A tyrosine on one of the target's helices lies where the antibody's two variable domains meet, with side chains from both gathered around it. Our target is a death domain-containing protein from Euteleosteomorpha, possibly just one domain of it, and our binder is an antibody Fv.

Here is the target: MVRAVPSDRQLSRLASRLGSEWESVLLDLCLSTGALYCCHADHPLSLHGKVLAGLIQWRQSQGRSATVHRLLQSLQAADVHPSTLDEVFQ

Here is the starting design: VH: EVQLQQSGPELVKPGASVKISCKASGYDITKSGLNWVKQSHGKSLEWIGDILAGIDKASYNQKFKARATLTVDKSSSTAYMELRSLTSEDSAVYYCVKYVWDSETGKASAVWGTGTTVTVSS VL: DIVMTQSPASLAVSLGQRATISCRASKSVKSGSLNYLHWYQQKPGQPPKLLIYLASDRASGVPVRFSGSGSGTDFTLNIHPVEEEDVATYYCQHNVGGSVTFGSGTKLEIK

Structure prediction before any mutation:
Amino acid sequence: MVRAVPSDRQLSRLASRLGSEWESVLLDLCLSTGALYCCHADHPLSLHGKVLAGLIQWRQSQGRSATVHRLLQSLQAADVHPSTLDEVFQ
Amino acid sequence: EVQLQQSGPELVKPGASVKISCKASGYDITKSGLNWVKQSHGKSLEWIGDILAGIDKASYNQKFKARATLTVDKSSSTAYMELRSLTSEDSAVYYCVKYVWDSETGKASAVWGTGTTVTVSS
Amino acid sequence: DIVMTQSPASLAVSLGQRATISCRASKSVKSGSLNYLHWYQQKPGQPPKLLIYLASDRASGVPVRFSGSGSGTDFTLNIHPVEEEDVATYYCQHNVGGSVTFGSGTKLEIK
């Protein structure tokens, strides 16, 4: 499943578990600052909304290359705790 | 292309409620947020709130939270804003707004609804 | 809340000249390396249109004669050369700190 594209459910679950590291994760996934702006603009108060919108945008922009493996690399680079990764991707 | 078509003008009495529609086309309304903005005549803009239909979550500017309700009918791709207990200060144009990132051009844009004028008079 | 102060409230500029519009925030609108300060154009009888985002990035379809600059609390929108179609009201806006606030607007007219 590490080669699979993450589902909406997996992305939503991840978005609910990311905190302040969310912007650095998305930037490491090569989301543009303009796309990040749109996440902020569409969801001014909702951190879950911002993060989910960004993850969906990344998945859409990368197509088949938006794999769980690639996502795990960025999460680990941002020092997201392994227990969080297990809870989302088990 | 993304388009937002709003319902027509409303003339209402003080104390009444109004429900404004915003029909979305060109994208899946469940995959992103939709904002609502108020503009009083000759005045600046005020953000009312946003709704993320995919998780049925709305967030509100505290000024409007007690009187506003944002909903989406997913089957018709139509967002709604209801505003209750209207006063003359609620007379304004109301817009729905969607922000769009275009990876091909590398530019963001905003799509604004056509606007709905609400007039509150006795 | 962050108060957004625009100046001037109105200005008249000859065709081909430069229009300069200022926006000042009561607290910094910078988060990380990005300035969450945006500009909108609203022509008479039309909805607003996003013009500049993140202080200096032009939105889709916006001509290069529109430019934004500034950081932290002080921001400027420049229009050069001013054209007849630029008659509009311009608003700045921030979306930092869990709030969204618009400036009071600057009306641009042709002299």
């Amino acid at each position: 499943m590490v080669r699979a594209v993450p589902s909406d459910r997996q992305l939503s679950r991840l978005a609910s578990r990311l905190g302040s590291e969310w912007e650095s994760v998305l930037l490491d996934l090569c989301l543009s600052t303009g796309a990040l702006y749109c996440c902020h603009a569409d969801h001014p108060l909702s951190l879950h909304g911002k993060v989910l919108a960004g993850l969906i945008q990344w998945r859409q922009s990368q197509g088949r290359s938006a794999t769980v493996h690639r996502l795990l690399q960025s999460l680990q680079a941002a020092d997201v705790h392994p227990s969080t990764l297990d809870e989302v991707f088990q | 292309e993304v388009q937002l078509q709003q319902s027509g003008p409303e003339l209402v009495k003080p104390g009444a409620s109004v429900k404004i529609s915003c029909k979305a086309s060109g994208y899946d309304i469940t995959k992103s947020g939709l904002n609502w903005v108020k503009q009083s005549h000759g005045k600046s803009l005020e953000w009312i709130g946003d709704i993320l239909a995919g998780i049925d979550k709305a967030s509100y500017n505290q000024k409007f939270k007690a009187r506003a309700t944002l909903t989406v009918d997913k089957s018709s791709s139509t967002a709604y804003m209801e505003l209750r207990s209207l006063t003359s200060e609620d007379s304004a144009v109301y817009y729905c707004v969607k922000y769009v990132w275009d990876s091909e051009t590398g530019k963001a844009s905003a799509v604004w609804g056509t606007g709905t004028t609400v007039t509150v008079s006795s | 809340d962050i108060v957004m102060t625009q100046s001037p409230a109105s200005l008249a500029v000859s065709l081909g000249q430069r229009a300069t519009i200022s926006c000042r925030a009561s607290k910094s609108v910078k988060s990380g390396s990005l300035n969450y300060l945006h500009w909108y154009q609203q022509k008479p009888g039309q909805p607003p249109k996003l013009l500049i985002y993140l202080a200096s990035d032009r939105a889709s379809g916006v001509p290069v004669r529109f430019s934004g600059s500034g950081s932290g609390t002080d921001f400027t929108l420049n229009i050069h050369p001013v054209e007849e179609e630029d008659v509009a009201t311009y608003y700045c806006q921030h979306n930092v700190g869990g709030s969204v606030t618009f400036g009071s607007g600057t009306k641009l007219e042709i002299k």

That tyrosine is Tyr37, and just beyond it come Asp42, His43 and Pro44, where the helix gives way to a loop. Target residues have no prefix, while binder residues carry H: or L: for the heavy or light chain, each numbered sequentially. All structures and binding effects are computed, with nothing measured. We compare each variant with the parent sequence, meaning the best design so far.

We begin with H:W101P in CDR-H3, where the tryptophan rests against Ser32, Gly34 and Ala35. The binder with this replacement is predicted to roughly match the parent sequence. Proline touches Ala35, Cys38 and Gln57, while the H:Gly106 backbone gains hydrogen bonds to Ser32 and Gly34, perhaps compensating for the missing indole. We keep tryptophan.

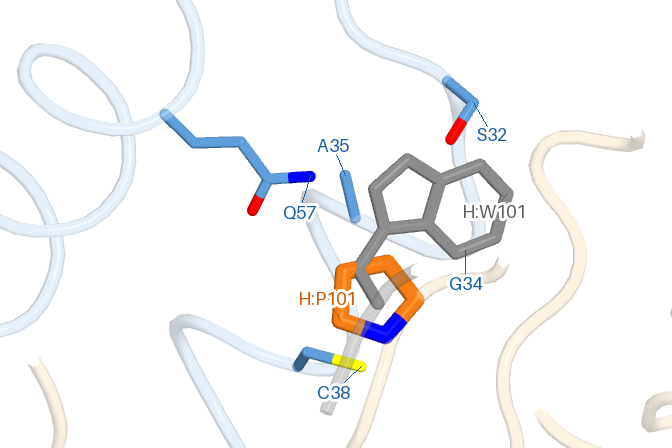
H:W101P near Ser32, Ala35 and Gln57, with the old side chain gray, the new one orange and target residues blue. Dashes in these pictures mark polar contacts in a single prediction; the text counts only contacts that most of the models share.

Next is H:L52Q+H:V100I+L:Y53I. The CDR-H2 leucine contacts His43, the CDR-H3 valine grazes Cys38, and the framework tyrosine lies against Gly34 and Tyr37. My read of the prediction is probably no real difference, so the parent sequence stays. Glutamine hydrogen-bonds to His43 and the Asp42 backbone, H:Ile100 still only grazes Cys38, and L:Ile53 gives up Gly34. Gains and losses may cancel.

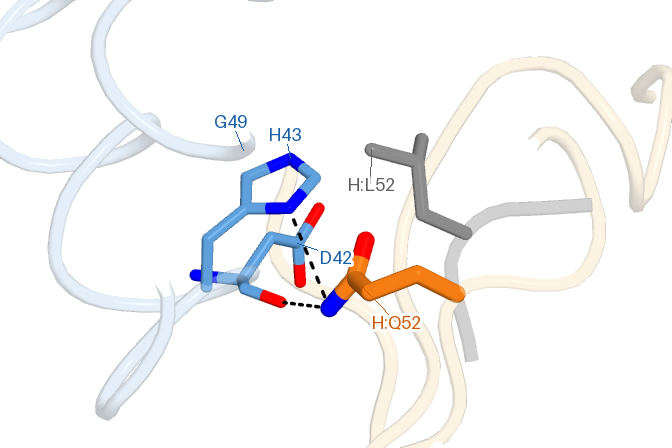
H:L52Q beside Asp42, His43 and Gly49.

Now consider H:W101F+L:L34Y+L:L54W. Along with that same tryptophan, this changes a CDR-L1 leucine touching Thr33 and a CDR-L2 leucine touching Thr33 and Tyr37. Of the two, parent sequence and variant, neither is clearly the better predicted binder. Phenylalanine adds Gln57, L:Tyr34 shifts to Leu36, and L:Trp54 hydrogen-bonds to the Thr33 backbone and reaches Leu36 and His40. L:Tyr36 loses its bond to His40, possibly offsetting these gains. Nothing carries forward.

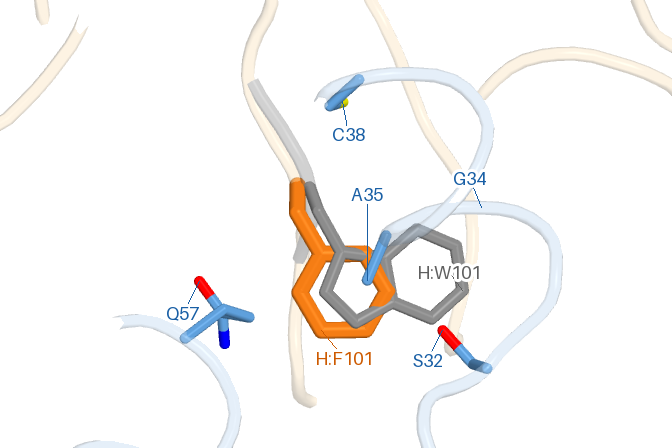
H:W101F beside Ser32, Gly34, Ala35 and Gln57.

In H:S32D+H:D50E+L:V100L, the original serine brushes Asp42 and His43, while the CDR-H2 aspartate and CDR-L3 valine both sit against Pro44. For this variant, predicted association is strongly disfavored relative to the parent sequence. No reliable pose emerges. Longer side chains might crowd Pro44, or the added acid might repel Asp42.

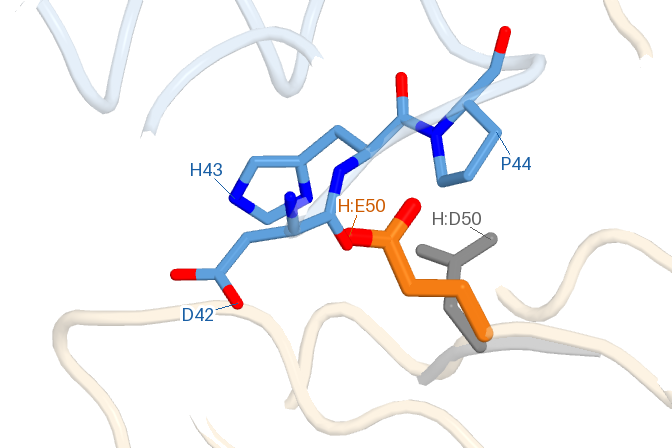
H:D50E, overlaid on the parent sequence's pose, near Asp42, His43 and Pro44.

H:D50E+H:V100L+L:N95R changes the same aspartate beside Pro44, the valine near Cys38, and a CDR-L3 asparagine that skims His40 and Ala41. The computed verdict is greatly reduced binding. Again the pose is too uncertain to interpret. Glutamate is common to this variant and the previous one, making it a suspect, though neither isolates it.

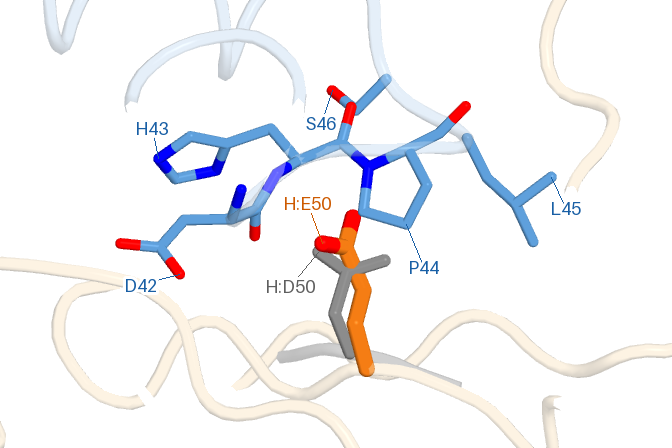
H:D50E beside Asp42, His43, Pro44 and Leu45.

H:G33D+L:N95Q alters that asparagine together with a CDR-H1 glycine whose backbone hydrogen-bonds to His43. This binder is predicted to underperform the parent sequence. Without a trustworthy pose, contacts cannot explain why, although an aspartate here could lack room or sit too near Asp42.

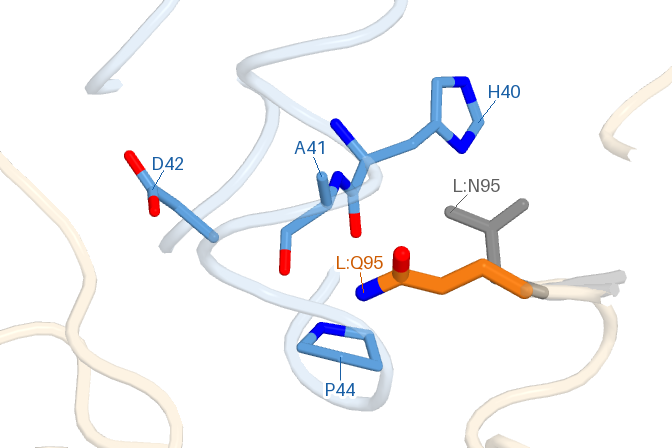
L:N95Q, overlaid on the parent sequence's pose, near His40 and Ala41.

H:W101Y returns us to the tryptophan over Ser32, Gly34 and Ala35. My read is probably a gain in predicted affinity. Tyrosine keeps those contacts, adds Cys38 and Gln57, and hydrogen-bonds to Ser32. Since proline brought no gain, nor did phenylalanine in combination, a ring bearing a hydroxyl may particularly suit this partly polar patch. This becomes the parent sequence.

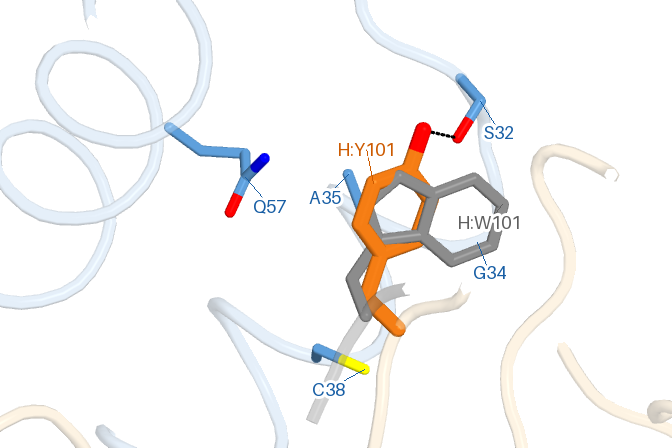
H:W101Y beside Ser32, Ala35, Cys38 and Gln57.

Nearby in CDR-H3, H:Y99R replaces a tyrosine now resting on Tyr37 and Ala41. Between the parent sequence and the variant, the better predicted binder is the variant. Arginine keeps both contacts, reaches Cys38, hydrogen-bonds to Tyr37 and forms a salt bridge with Asp42, as H:Lys98 also does. Its long stem probably preserves the packing while delivering positive charge to the acid. We carry it forward.

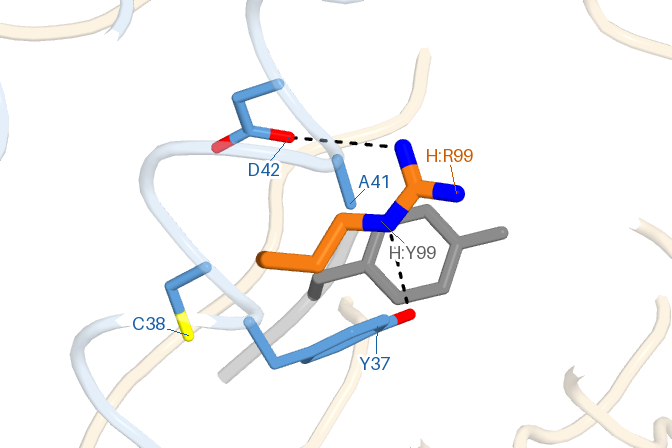
H:Y99R beside Tyr37, Cys38, Ala41 and Asp42.

L:G98T changes a CDR-L3 glycine that only brushes Leu45. Modelled association is about on par with the parent sequence. Threonine comes into no firmer contact, suggesting a peripheral position, and we keep glycine.

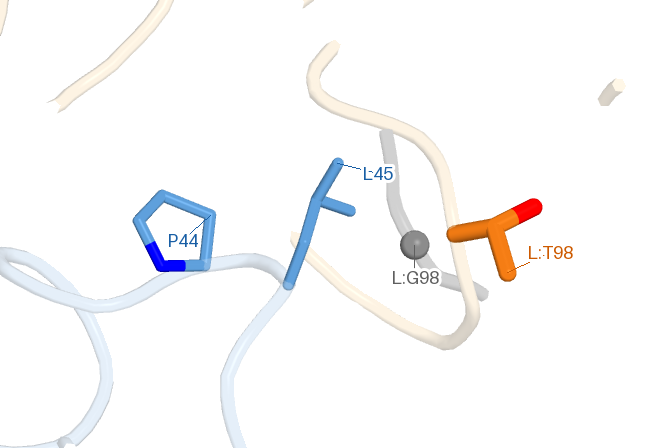
L:G98T near Pro44 and Leu45.

Now take H:K31Q+H:R99Y+H:Y101P. The CDR-H1 lysine pairs with Asp8 and touches Ile56, though it lies near the positive Arg59. The arginine bridges to Asp42, and the tyrosine bonds to Ser32. The predicted verdict is much weaker binding. Glutamine finds no stable partner, H:Tyr99 packs without a salt bridge, and proline touches only Ala35 and Cys38. Losing these polar interactions together is a plausible cause, but we cannot divide the blame.

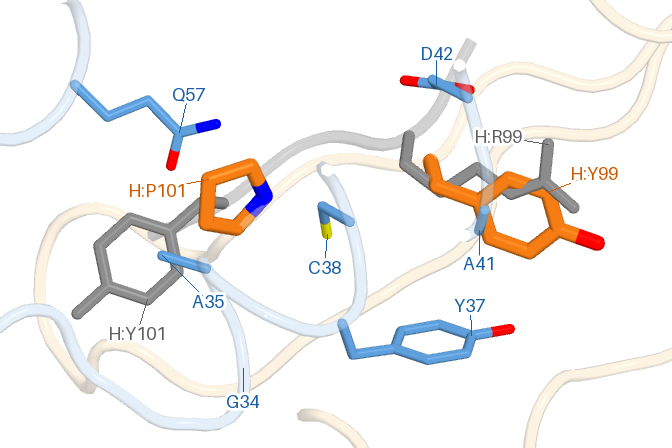
H:R99Y+H:Y101P beside Ala35, Tyr37, Cys38 and Asp42.

H:A108W replaces a CDR-H3 alanine lying against Gly34 and Tyr37. This binder is predicted to fall far short of the parent sequence. Tryptophan adds Ala35, Cys38 and a hydrogen bond to the Gly34 backbone, but elsewhere H:Gly33 loses His43, H:Asp50 shifts off Pro44, and H:Ser59 leaves Leu45. I infer that the bulk disturbs how the whole Fv sits.

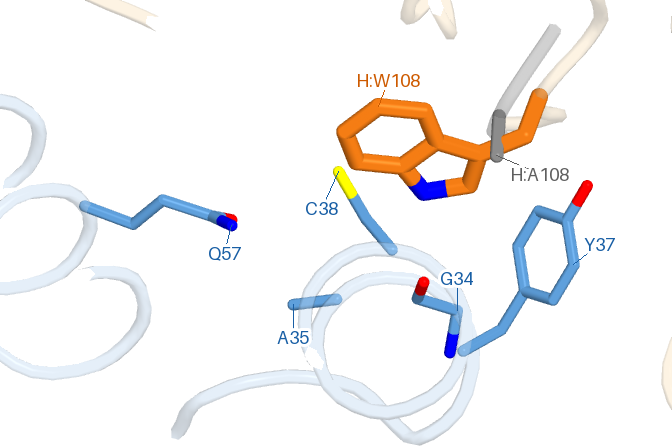
H:A108W beside Gly34, Ala35, Tyr37 and Cys38.

H:R99Y+H:S103Q+L:N95D changes the arginine at Asp42, a CDR-H3 serine with no lasting contact, and the asparagine now bonded to His40. I read the computation as a probable loss in affinity. Aspartate still bonds to His40 and glutamine grazes Gln57 and Ser61, but tyrosine gives up Asp42 and the hydrogen bond to Tyr37. Given the earlier single replacement, removing arginine is the likeliest cause.

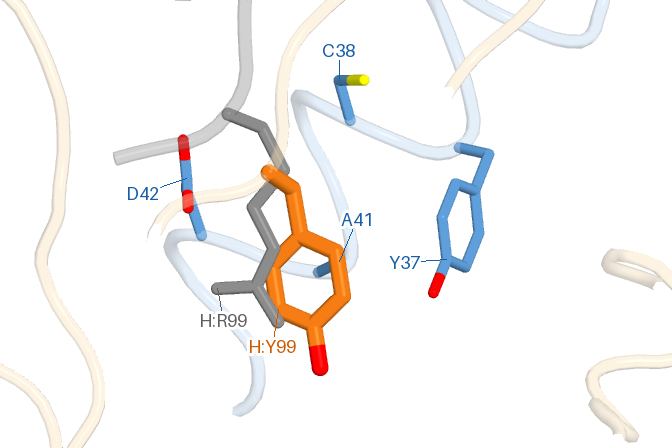
H:R99Y beside Tyr37, Cys38, Ala41 and Asp42.

With H:D50R, we change only the aspartate against Pro44. Of the two designs, the better predicted binder is the parent sequence, by a wide margin. Arginine still touches Pro44, but H:Gly33 and H:Asn35 lose their bonds to His43 and the Asp42 backbone, and H:Trp47 loses Leu45. Since the glutamate variants also fare poorly, length may matter here beyond charge.

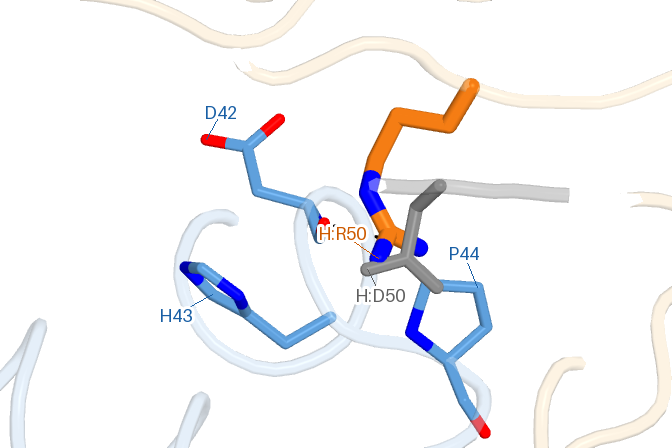
H:D50R beside Asp42, His43 and Pro44.

H:L52F+H:S103D replaces the leucine on His43 and the serine that lacks a partner. For this binder, predicted association is favored over the parent sequence. Phenylalanine keeps His43 and extends to Gly49 and the target's own Leu52, while aspartate hydrogen-bonds to Ser61. Broader nonpolar packing, the new bond, or both could be responsible. Both replacements join the parent sequence.

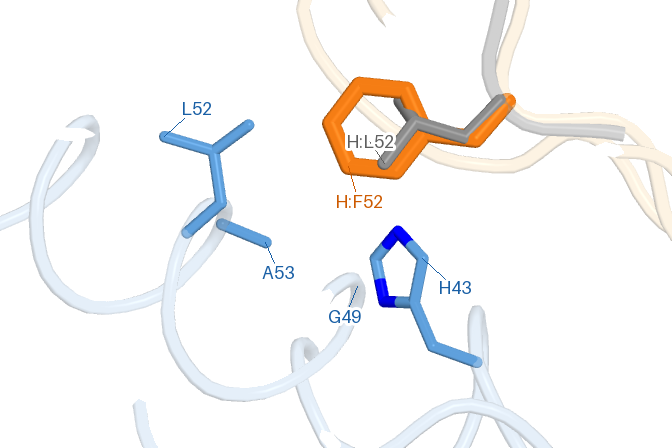
H:L52F beside the target's His43, Gly49, Leu52 and Ala53.

In H:K31P+L:L34R+L:Y36L, we change the lysine near Asp8, Ile56 and Arg59, a leucine now skimming Glu23, Thr33 and Leu36, and a CDR-L1 tyrosine bonded to Glu23 and His40. The computed verdict is improved binding. Proline keeps Ile56 while shedding both the Asp8 salt bridge and the like-charge encounter with Arg59. L:Arg34 forms a salt bridge with Glu23, and L:Leu36 rests on His40. Meanwhile H:Tyr101 moves its hydrogen bond from Ser32 to Gln57. Better charge placement may explain the gain, though the credit belongs to the set, which we adopt.

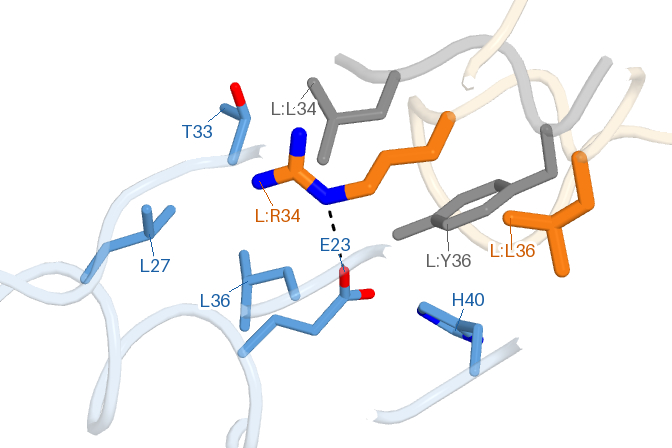
L:L34R+L:Y36L beside the target's Glu23, Thr33, Leu36 and His40.

L:Y53W replaces the framework tyrosine against Gly34 and Tyr37. This binder is predicted to underperform the parent sequence severely. Its pose is unreliable, so I can only suggest that the indole is too large for a space that accepted isoleucine in an earlier combination.

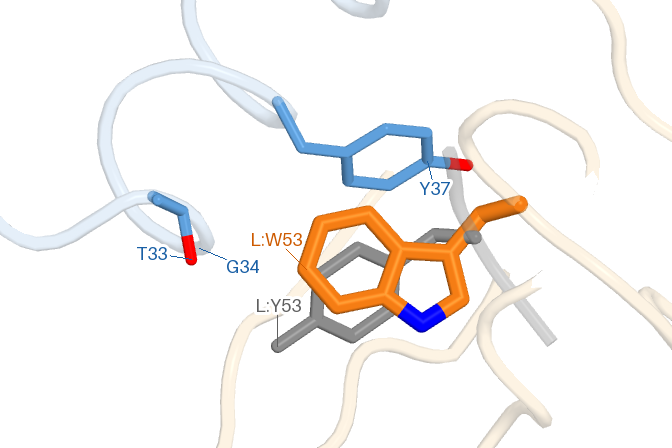
L:Y53W, overlaid on the parent sequence's pose, near Thr33, Gly34 and Tyr37.

The best design overall therefore carries H:K31P+H:L52F+H:Y99R+H:W101Y+H:S103D+L:L34R+L:Y36L. It is predicted to bind far better than the start, with a confidently modelled interface, although the H:Asp103 bond to Ser61 no longer features there.

Here is its sequence: VH: EVQLQQSGPELVKPGASVKISCKASGYDITPSGLNWVKQSHGKSLEWIGDIFAGIDKASYNQKFKARATLTVDKSSSTAYMELRSLTSEDSAVYYCVKRVYDDETGKASAVWGTGTTVTVSS VL: DIVMTQSPASLAVSLGQRATISCRASKSVKSGSRNLLHWYQQKPGQPPKLLIYLASDRASGVPVRFSGSGSGTDFTLNIHPVEEEDVATYYCQHNVGGSVTFGSGTKLEIK

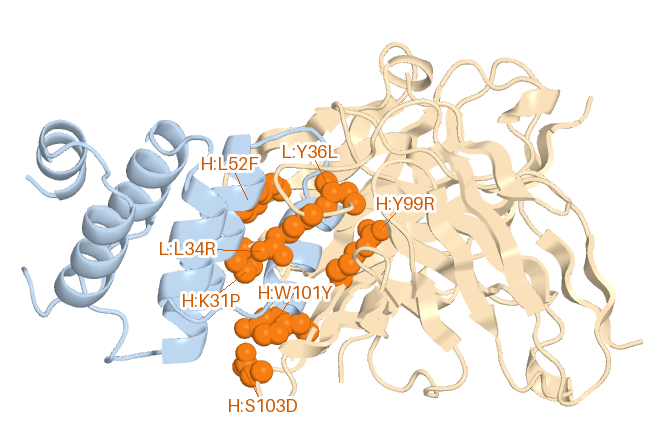
The whole final complex, with the target pale blue, the binder pale orange and side chains that differ from the start as orange spheres.

So what does this target want? The predictions favor positive charge at Asp42, supplied by H:Lys98 and H:Arg99, and a ring that can hydrogen-bond, H:Tyr101, over Ala35, Cys38 and Gln57. That arginine and tyrosine have the cleanest support, since each helps as a single replacement. On evidence from combinations, the predictions also favor an aromatic H:Phe52 reaching from His43 to the next helix, a positive L:Arg34 opposite Glu23, and nonpolar H:Pro31 and L:Leu36 against Ile56 and His40.

They favor leaving the surroundings of Tyr37 intact, with a small H:Ala108 alongside L:His38, L:Leu50, L:Tyr53 and L:Leu54, and preserving the hold of H:Gly33, H:Asn35 and H:Trp47 on the stretch from Asp42 to Leu45. They argue against tryptophan in place of H:Ala108 or L:Tyr53, and against lengthening H:Asp50. In these models, extra bulk can win local contacts and still cost the fit across the rest of the site.